User: The target is ribonuclease VapC from Alphaproteobacteria.

Target sequence: MTSVVFDASAVLALVRDEPGADKVAPHVGRAAISAVNLQEVVKELLLSGLDEPTTRELLDELRLDVRAHDVAAAYAAAALHAQTRQYGRGLGDRSCLALAMQLGVPALTADREWKKVRVKNLKLEHIR

Starting nanobody, numbered sequentially along the chain: QVQLVESGGGLVQAGGSLRLSCAASGISFLLTVMAWYRQDPGKQRALVARIGLDGSTKYDDSVKGRFTISRDNAKNTVHLQMNSLKPEDTAVYYCNAKDILDGVEYWGQGTQVTVSS

Predicted complex (target, then binder):
Amino acid sequence: MTSVVFDASAVLALVRDEPGADKVAPHVGRAAISAVNLQEVVKELLLSGLDEPTTRELLDELRLDVRAHDVAAAYAAAALHAQTRQYGRGLGDRSCLALAMQLGVPALTADREWKKVRVKNLKLEHIR
Amino acid sequence: QVQLVESGGGLVQAGGSLRLSCAASGISFLLTVMAWYRQDPGKQRALVARIGLDGSTKYDDSVKGRFTISRDNAKNTVHLQMNSLKPEDTAVYYCNAKDILDGVEYWGQGTQVTVSS
């Protein structure tokens, strides 16, 4: 049963043991992530020097429920634009938020810019 | 059974170098954050260096530029290259392993590093 949606910063905090990692770890095996945010995570791990097979193995162990960015997700994320454009949020951020609202669970983030975000029926949980 | 076995400690003159190694067994090394700590008598263990699952590193300010932590996932080992050693680096050095999923930490028995002036 999914308890949260991870953004990329939450996953990266966990794998890098950054402040707040201990708040991410309990959700492993019970978290969803948008494929858009997964792309950002994969990019960061490859830039850190991991090869693709190792990156795949590592992320598989986190048992993420990866959700495709399909047509419904695209419309849901786009509908957030007016409410979130003032915070300088990108496509990945809105995809994460839309997924969290769709699933009715909090979005878990390490991004401090999210502390300003106010969207009806959206719950945010900050790990630091 | 998790085992962390340190090696490479010893006596060295100030300005010299040592390379510490830690071999890990009985753990999922890929999911393990590795670190080196050191301890002076009567004090708490202090972080020296940590290396995340992706190879990202963090160092105590007192060792930045002199020490380098690295990991070899194929051999399940972590290393600490210690250059420009100072007498104040004298301590027992401990390998630390932390499973990211449950947060359980494991410790080696320690290896003595002694830096003579």

Advisor: All structures and effects described here are computed from models of the interface, not measured.

User: What happens with isoleucine in place of the nanobody's Leu31 in CDR1, plus serine in place of Gly52 and glutamate in place of Asp54 in CDR2?

Advisor: Computed binding goes up, and this mutant becomes the incumbent. Ile31 keeps leucine's contact with target Glu61, while Ser52 meets target Arg16. Glu54 retains the salt bridge to Arg16 and reaches target Val15, though the binder's Lys98 loses its bridge to target Asp17. A closer fit around Arg16 may help, but no edit is isolated.

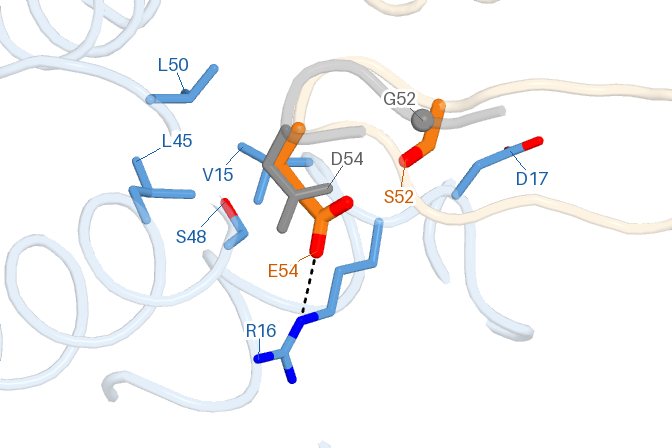
Glutamate in place of Asp54 and serine in place of Gly52 near target Val15, Arg16 and Ser48, with old side chains gray, new ones orange and target residues blue. Dashes in these pictures mark polar contacts in a single prediction; only those that persist from model to model count as bonds in the text.

User: On that incumbent, what about threonine in place of Val33 in CDR1 and tryptophan in place of Leu53 in CDR2?

Advisor: Predicted affinity is lower. Thr33 adds a hydrogen bond to target Asp17, but the binder's Arg50 loses its salt bridge there as Lys98 regains one. Trp53 lies against target Thr54 and Leu58, giving up leucine's backbone hydrogen bond to target Val15. The bulky ring may displace the loop.

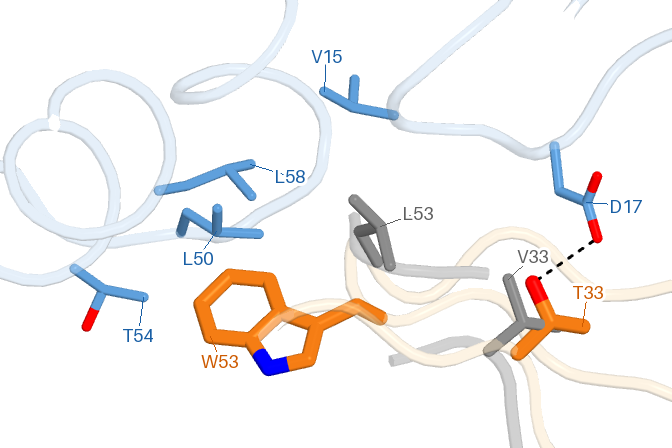
Tryptophan in place of Leu53 and threonine in place of Val33, with target Val15, Asp17 and Leu58.

User: And tyrosine in place of Arg50 and threonine in place of Leu53 in CDR2, with valine in place of Ile100 in CDR3?

Advisor: This mutant is expected to be a much weaker binder. Tyr50 trades the salt bridge with target Asp17 for a hydrogen bond to target Arg16's backbone. Thr53 loses leucine's nonpolar contacts, and the shorter Val100 only grazes target Leu14. Losing both charge pairing and hydrophobic contact plausibly explains the drop.

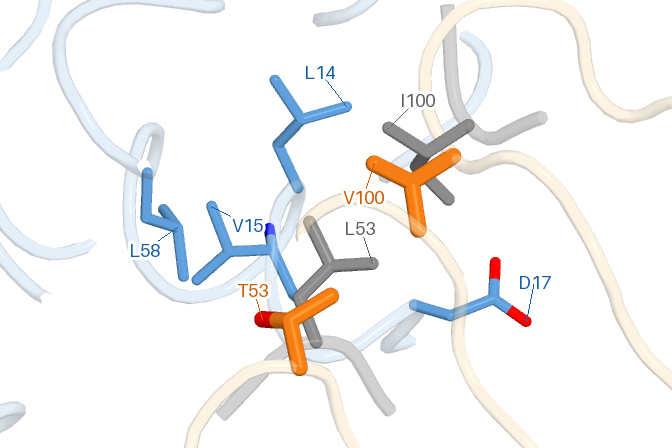
Threonine in place of Leu53 and valine in place of Ile100, with target Leu14, Val15 and Leu58.

User: How about asparagine in place of Leu30 and valine in place of Ile31 in CDR1, with alanine in place of Leu53?

Advisor: Computed binding goes down. Asn30 hydrogen-bonds to target Glu57, where leucine simply rested, and Val31 still meets target Glu61. Ala53 scarcely reaches target Val15 and Leu58. The binder's Ser52 and Glu54 gain hydrogen bonds to Val15's backbone, apparently too little to offset the lost nonpolar surface.

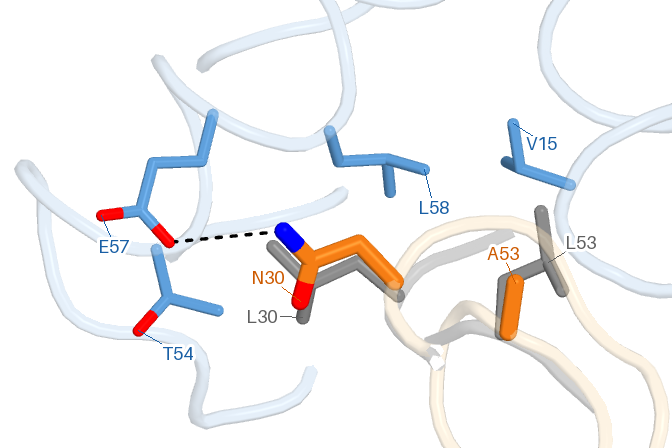
Asparagine in place of Leu30 and alanine in place of Leu53, with target Val15, Glu57 and Leu58.

User: What of tyrosine in place of Arg50, phenylalanine in place of Leu53, and methionine in place of Leu101 in CDR3?

Advisor: Predicted affinity decreases sharply. The old residues engage target Asp17, Val15, Leu58 and Val28, but the mutant has no reliable modelled placement, so its contacts cannot explain the loss.

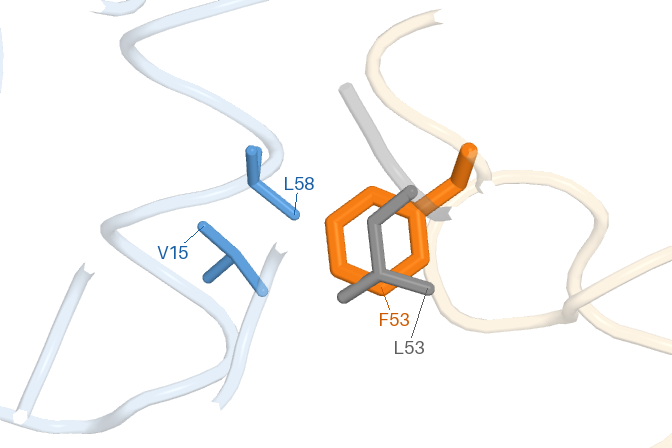
Phenylalanine in place of Leu53, with target Val15 and Leu58.

User: What does isoleucine in place of Leu30 do, together with arginine in place of Lys98 in CDR3?

Advisor: The pair is predicted to stabilize the complex and joins the incumbent. Ile30 shifts from target Glu57 to Leu58 and Glu61 on the same helix. Arg98 forms a salt bridge with target Asp17, where lysine had no consistent partner, and the binder's Ile100 now touches Asp17 too. Arginine's longer reach may suit that carboxylate, though either edit could be responsible.

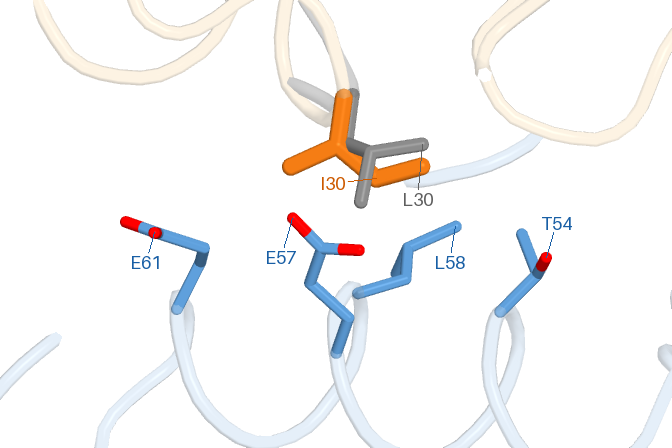
Isoleucine in place of Leu30, with target Glu57, Leu58 and Glu61.

User: From there, what about leucine in place of Val33 and isoleucine in place of Leu53?

Advisor: Predicted affinity decreases. Leu33 touches target Asp17 as valine did. Ile53 meets target Leu58 but loses the contact and backbone hydrogen bond with target Val15, while the binder's Ile30 and Ile100 also shed contacts. Even these conservative edits seem to shift the fit.

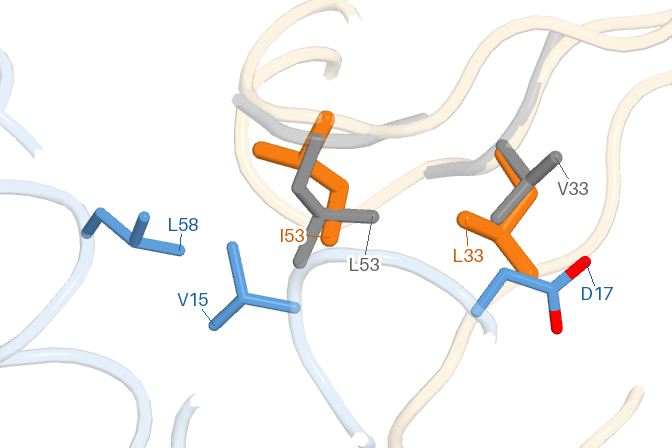
Isoleucine in place of Leu53 and leucine in place of Val33, with target Val15, Asp17 and Leu58.

User: And proline in place of Ile31, histidine in place of Arg50 and alanine in place of Leu53?

Advisor: Computed binding falls steeply. Pro31 lets go of target Glu61, and His50 offers target Asp17 a hydrogen bond instead of a salt bridge. Ala53 touches target Leu58, leaving its neighbors to bond with target Val15's backbone. The losses in both loops probably add up.

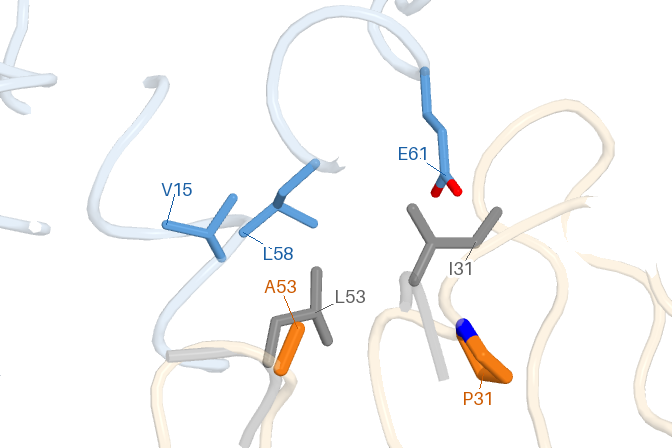
Alanine in place of Leu53 and proline in place of Ile31, with target Val15, Leu58 and Glu61.

User: What about lysine in place of Ser52 and arginine in place of Leu101?

Advisor: Predicted affinity is far lower. Arg101 keeps the contact with target Val28 and adds a salt bridge to target Glu61. Lys52 hydrogen-bonds to target Arg16's backbone and presses against Asp17, but the binder's Arg50 loses its bridge and Leu53 its backbone bond. Lysine may crowd an already positive region.

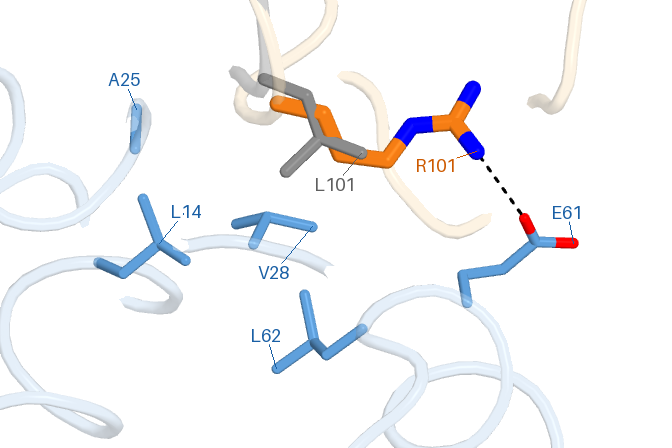
Arginine in place of Leu101, with target Val28 and Glu61.

User: Suppose those two edits come with aspartate in place of Glu54?

Advisor: Again the mutant is expected to bind much more weakly than the incumbent. Lys52 and Arg101 make similar contacts, while the shorter Asp54 still pairs with target Arg16 but loses target Leu45. Arg50's bridge survives this time, suggesting that the shared edits carry some other cost.

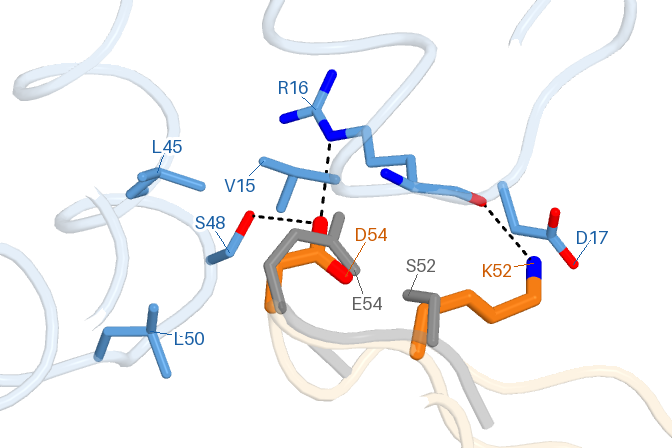
Aspartate in place of Glu54 and lysine in place of Ser52, with target Arg16, Leu45 and Ser48.

User: How do tryptophan in place of Ile30 and asparagine in place of Ile31 fare?

Advisor: They are predicted to destabilize the complex considerably. Trp30 spreads over target Thr54, Glu57 and Glu61 but leaves Leu58, and Asn31 only brushes Glu61. Compact nonpolar side chains seem to fit this helix better.

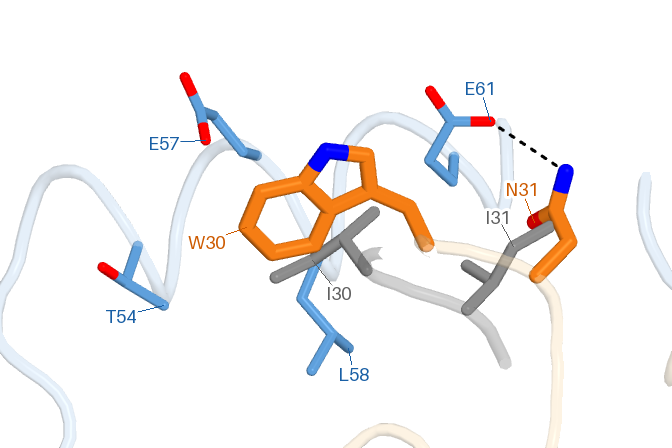
Tryptophan in place of Ile30 and asparagine in place of Ile31, with target Glu57, Leu58 and Glu61.

User: And glutamate in place of Val33, with phenylalanine in place of Leu53?

Advisor: Computed binding goes down a long way. Glu33 puts a negative charge beside target Asp17, where valine was neutral, so repulsion is a likely cause. Phe53 also abandons target Val15 for target Thr54.

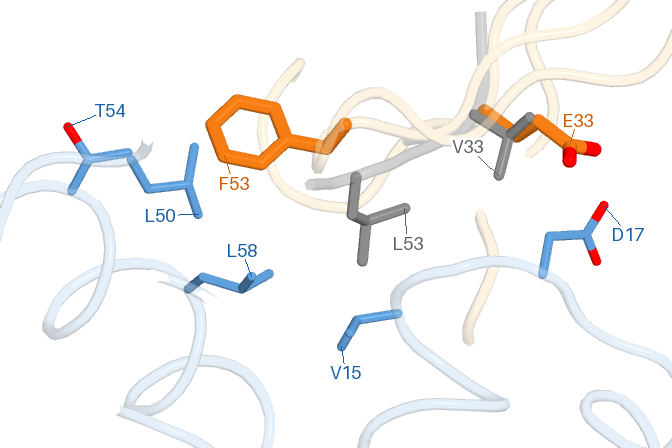
Phenylalanine in place of Leu53 and glutamate in place of Val33, with target Val15, Asp17 and Thr54.

User: What about serine in place of Arg50, alanine in place of Ser52 and phenylalanine in place of Leu53?

Advisor: Predicted affinity is about the same, and the incumbent stays. Ser50 gives up the salt bridge to target Asp17, but the binder's Lys58 forms one, perhaps compensating. Ala52 still touches target Arg16, and Phe53 moves from target Val15 to target Leu50 and Thr54. Phenylalanine can apparently be tolerated, which strengthens the suspicion of Glu33 in the previous mutant.

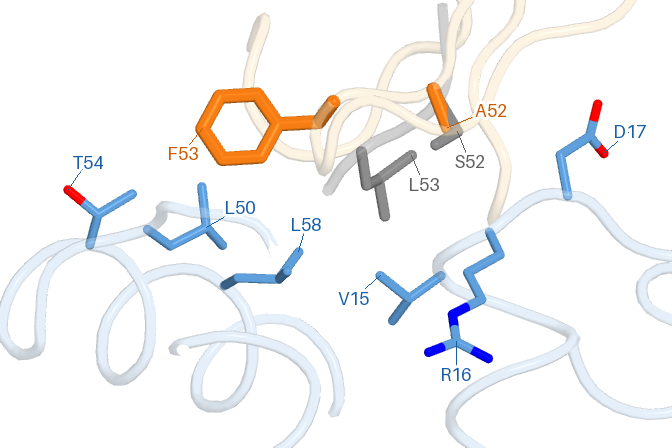
Phenylalanine in place of Leu53 and alanine in place of Ser52, with target Arg16, Leu50 and Thr54.

User: What happens with threonine in place of Ser28 in CDR1, proline in place of Leu53 and leucine in place of Ile100?

Advisor: Predicted affinity increases, making this the incumbent. Thr28 settles against target Glu61, which serine only skimmed, and Leu100 keeps the contacts with target Leu14 and Asp17. Pro53 makes little contact and cannot donate a backbone hydrogen bond, but the binder's Ser52 and Glu54 now bond to target Val15's backbone. Proline may stiffen that arrangement, although the same bonds appear in weaker mutants and cannot alone explain the gain.

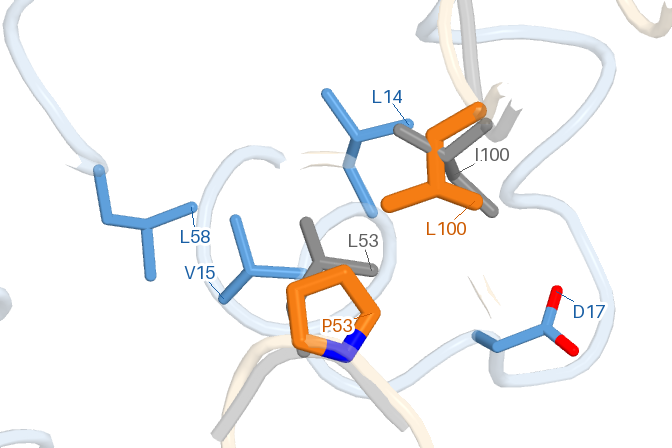
Leucine in place of Ile100 and proline in place of Leu53, with target Leu14, Val15 and Asp17.

User: Building on that, what about tyrosine in place of Glu54 and alanine in place of Ser56 in CDR2?

Advisor: Predicted affinity is much lower. Both old residues touch target Arg16, and tyrosine cannot reproduce glutamate's salt bridge. That is a plausible cause, though the mutant's position is too uncertain to show new contacts.

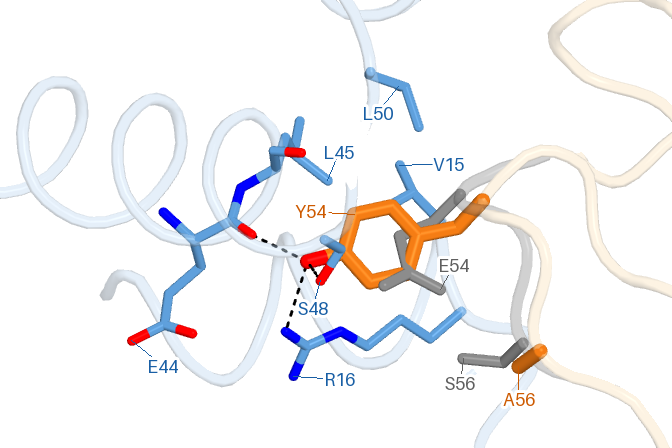
Tyrosine in place of Glu54 and alanine in place of Ser56, with target Arg16, Leu45 and Ser48.

User: And histidine in place of Ile30, arginine in place of Ile31 and leucine in place of Glu54?

Advisor: A far weaker binder is expected, with no dependable model of the complex. The edits remove both isoleucines from the helix bearing target Glu61 and the charge facing target Arg16. Either loss could matter.

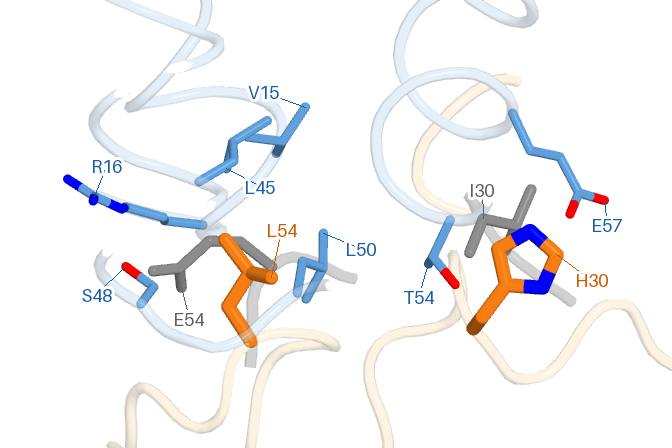
Leucine in place of Glu54 and histidine in place of Ile30, with target Arg16, Ser48 and Glu57.

User: How about histidine in place of Ile30, asparagine in place of Arg50 and tyrosine in place of Leu100?

Advisor: Computed binding drops sharply. The replaced residues meet target Leu58, Asp17 and Leu14, respectively. No trustworthy arrangement emerges for the mutant, so the cause remains unresolved.

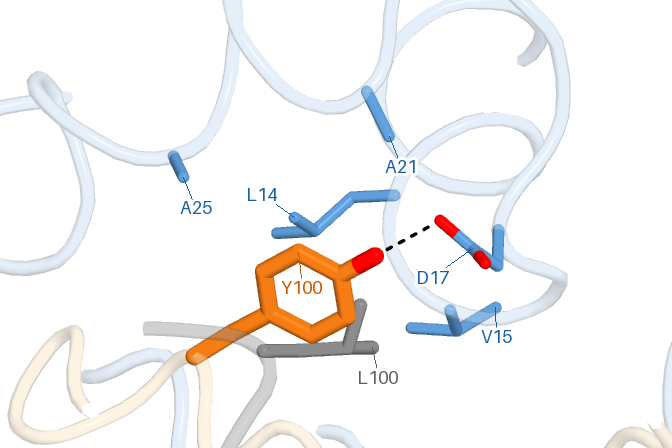
Tyrosine in place of Leu100, with target Leu14 and Asp17.

User: What about threonine in place of Ser52, lysine in place of Glu54 and alanine in place of Leu101?

Advisor: These edits are predicted to destabilize the complex severely. Lys54 would face target Arg16 with a like charge, Thr52 adds bulk near target Val15, and Ala101 shortens the reach toward target Val28. These are inferences, since the mutant cannot be placed with confidence.

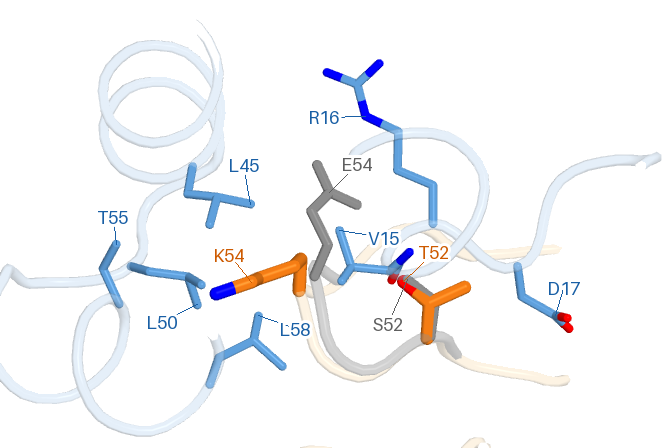
Lysine in place of Glu54 and threonine in place of Ser52, overlaid on the incumbent's pose, with target Val15, Arg16 and Leu45.

User: Which design is best overall, and what does this target want?

Advisor: The best carries Thr28, Ile30, Ile31, Ser52, Pro53, Glu54, Arg98 and Leu100. Its predicted affinity is far higher than the starting nanobody's, and its interface is confidently modelled.

Final sequence: QVQLVESGGGLVQAGGSLRLSCAASGITFIITVMAWYRQDPGKQRALVARISPEGSTKYDDSVKGRFTISRDNAKNTVHLQMNSLKPEDTAVYYCNARDLLDGVEYWGQGTQVTVSS

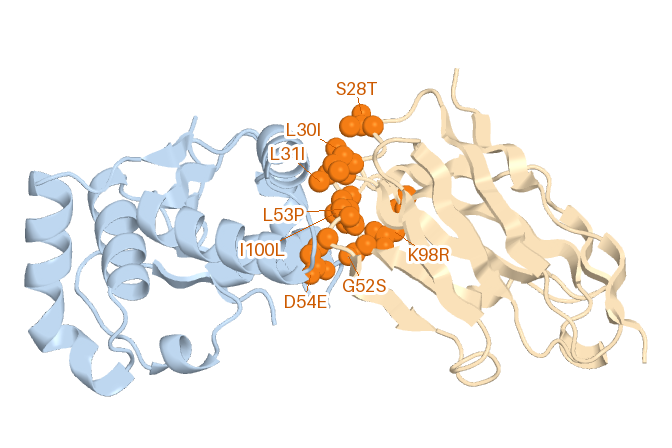
The whole final complex, with the target pale blue, the binder pale orange and side chains that differ from the start as orange spheres.

The predictions favor complementary charges around target Arg16 and Asp17: glutamate at binder position 54 for the former, and arginines at 50 and 98 for the latter, though the binder's Lys58 may stand in for Arg50. A small residue at 52 and proline at 53 suit the approach to target Val15's backbone. Threonine at 28 and isoleucines at 30 and 31 cover the helix bearing target Leu58 and Glu61, while leucines at 100 and 101 meet target Leu14 and Val28.

Because the edits come in groups, individual preferences are inferred. The predictions argue against an acid at binder position 33, losing the acid at 54, combining lysine at 52 with arginine at 101, and trading the compact CDR1 isoleucines for bulky or polar residues.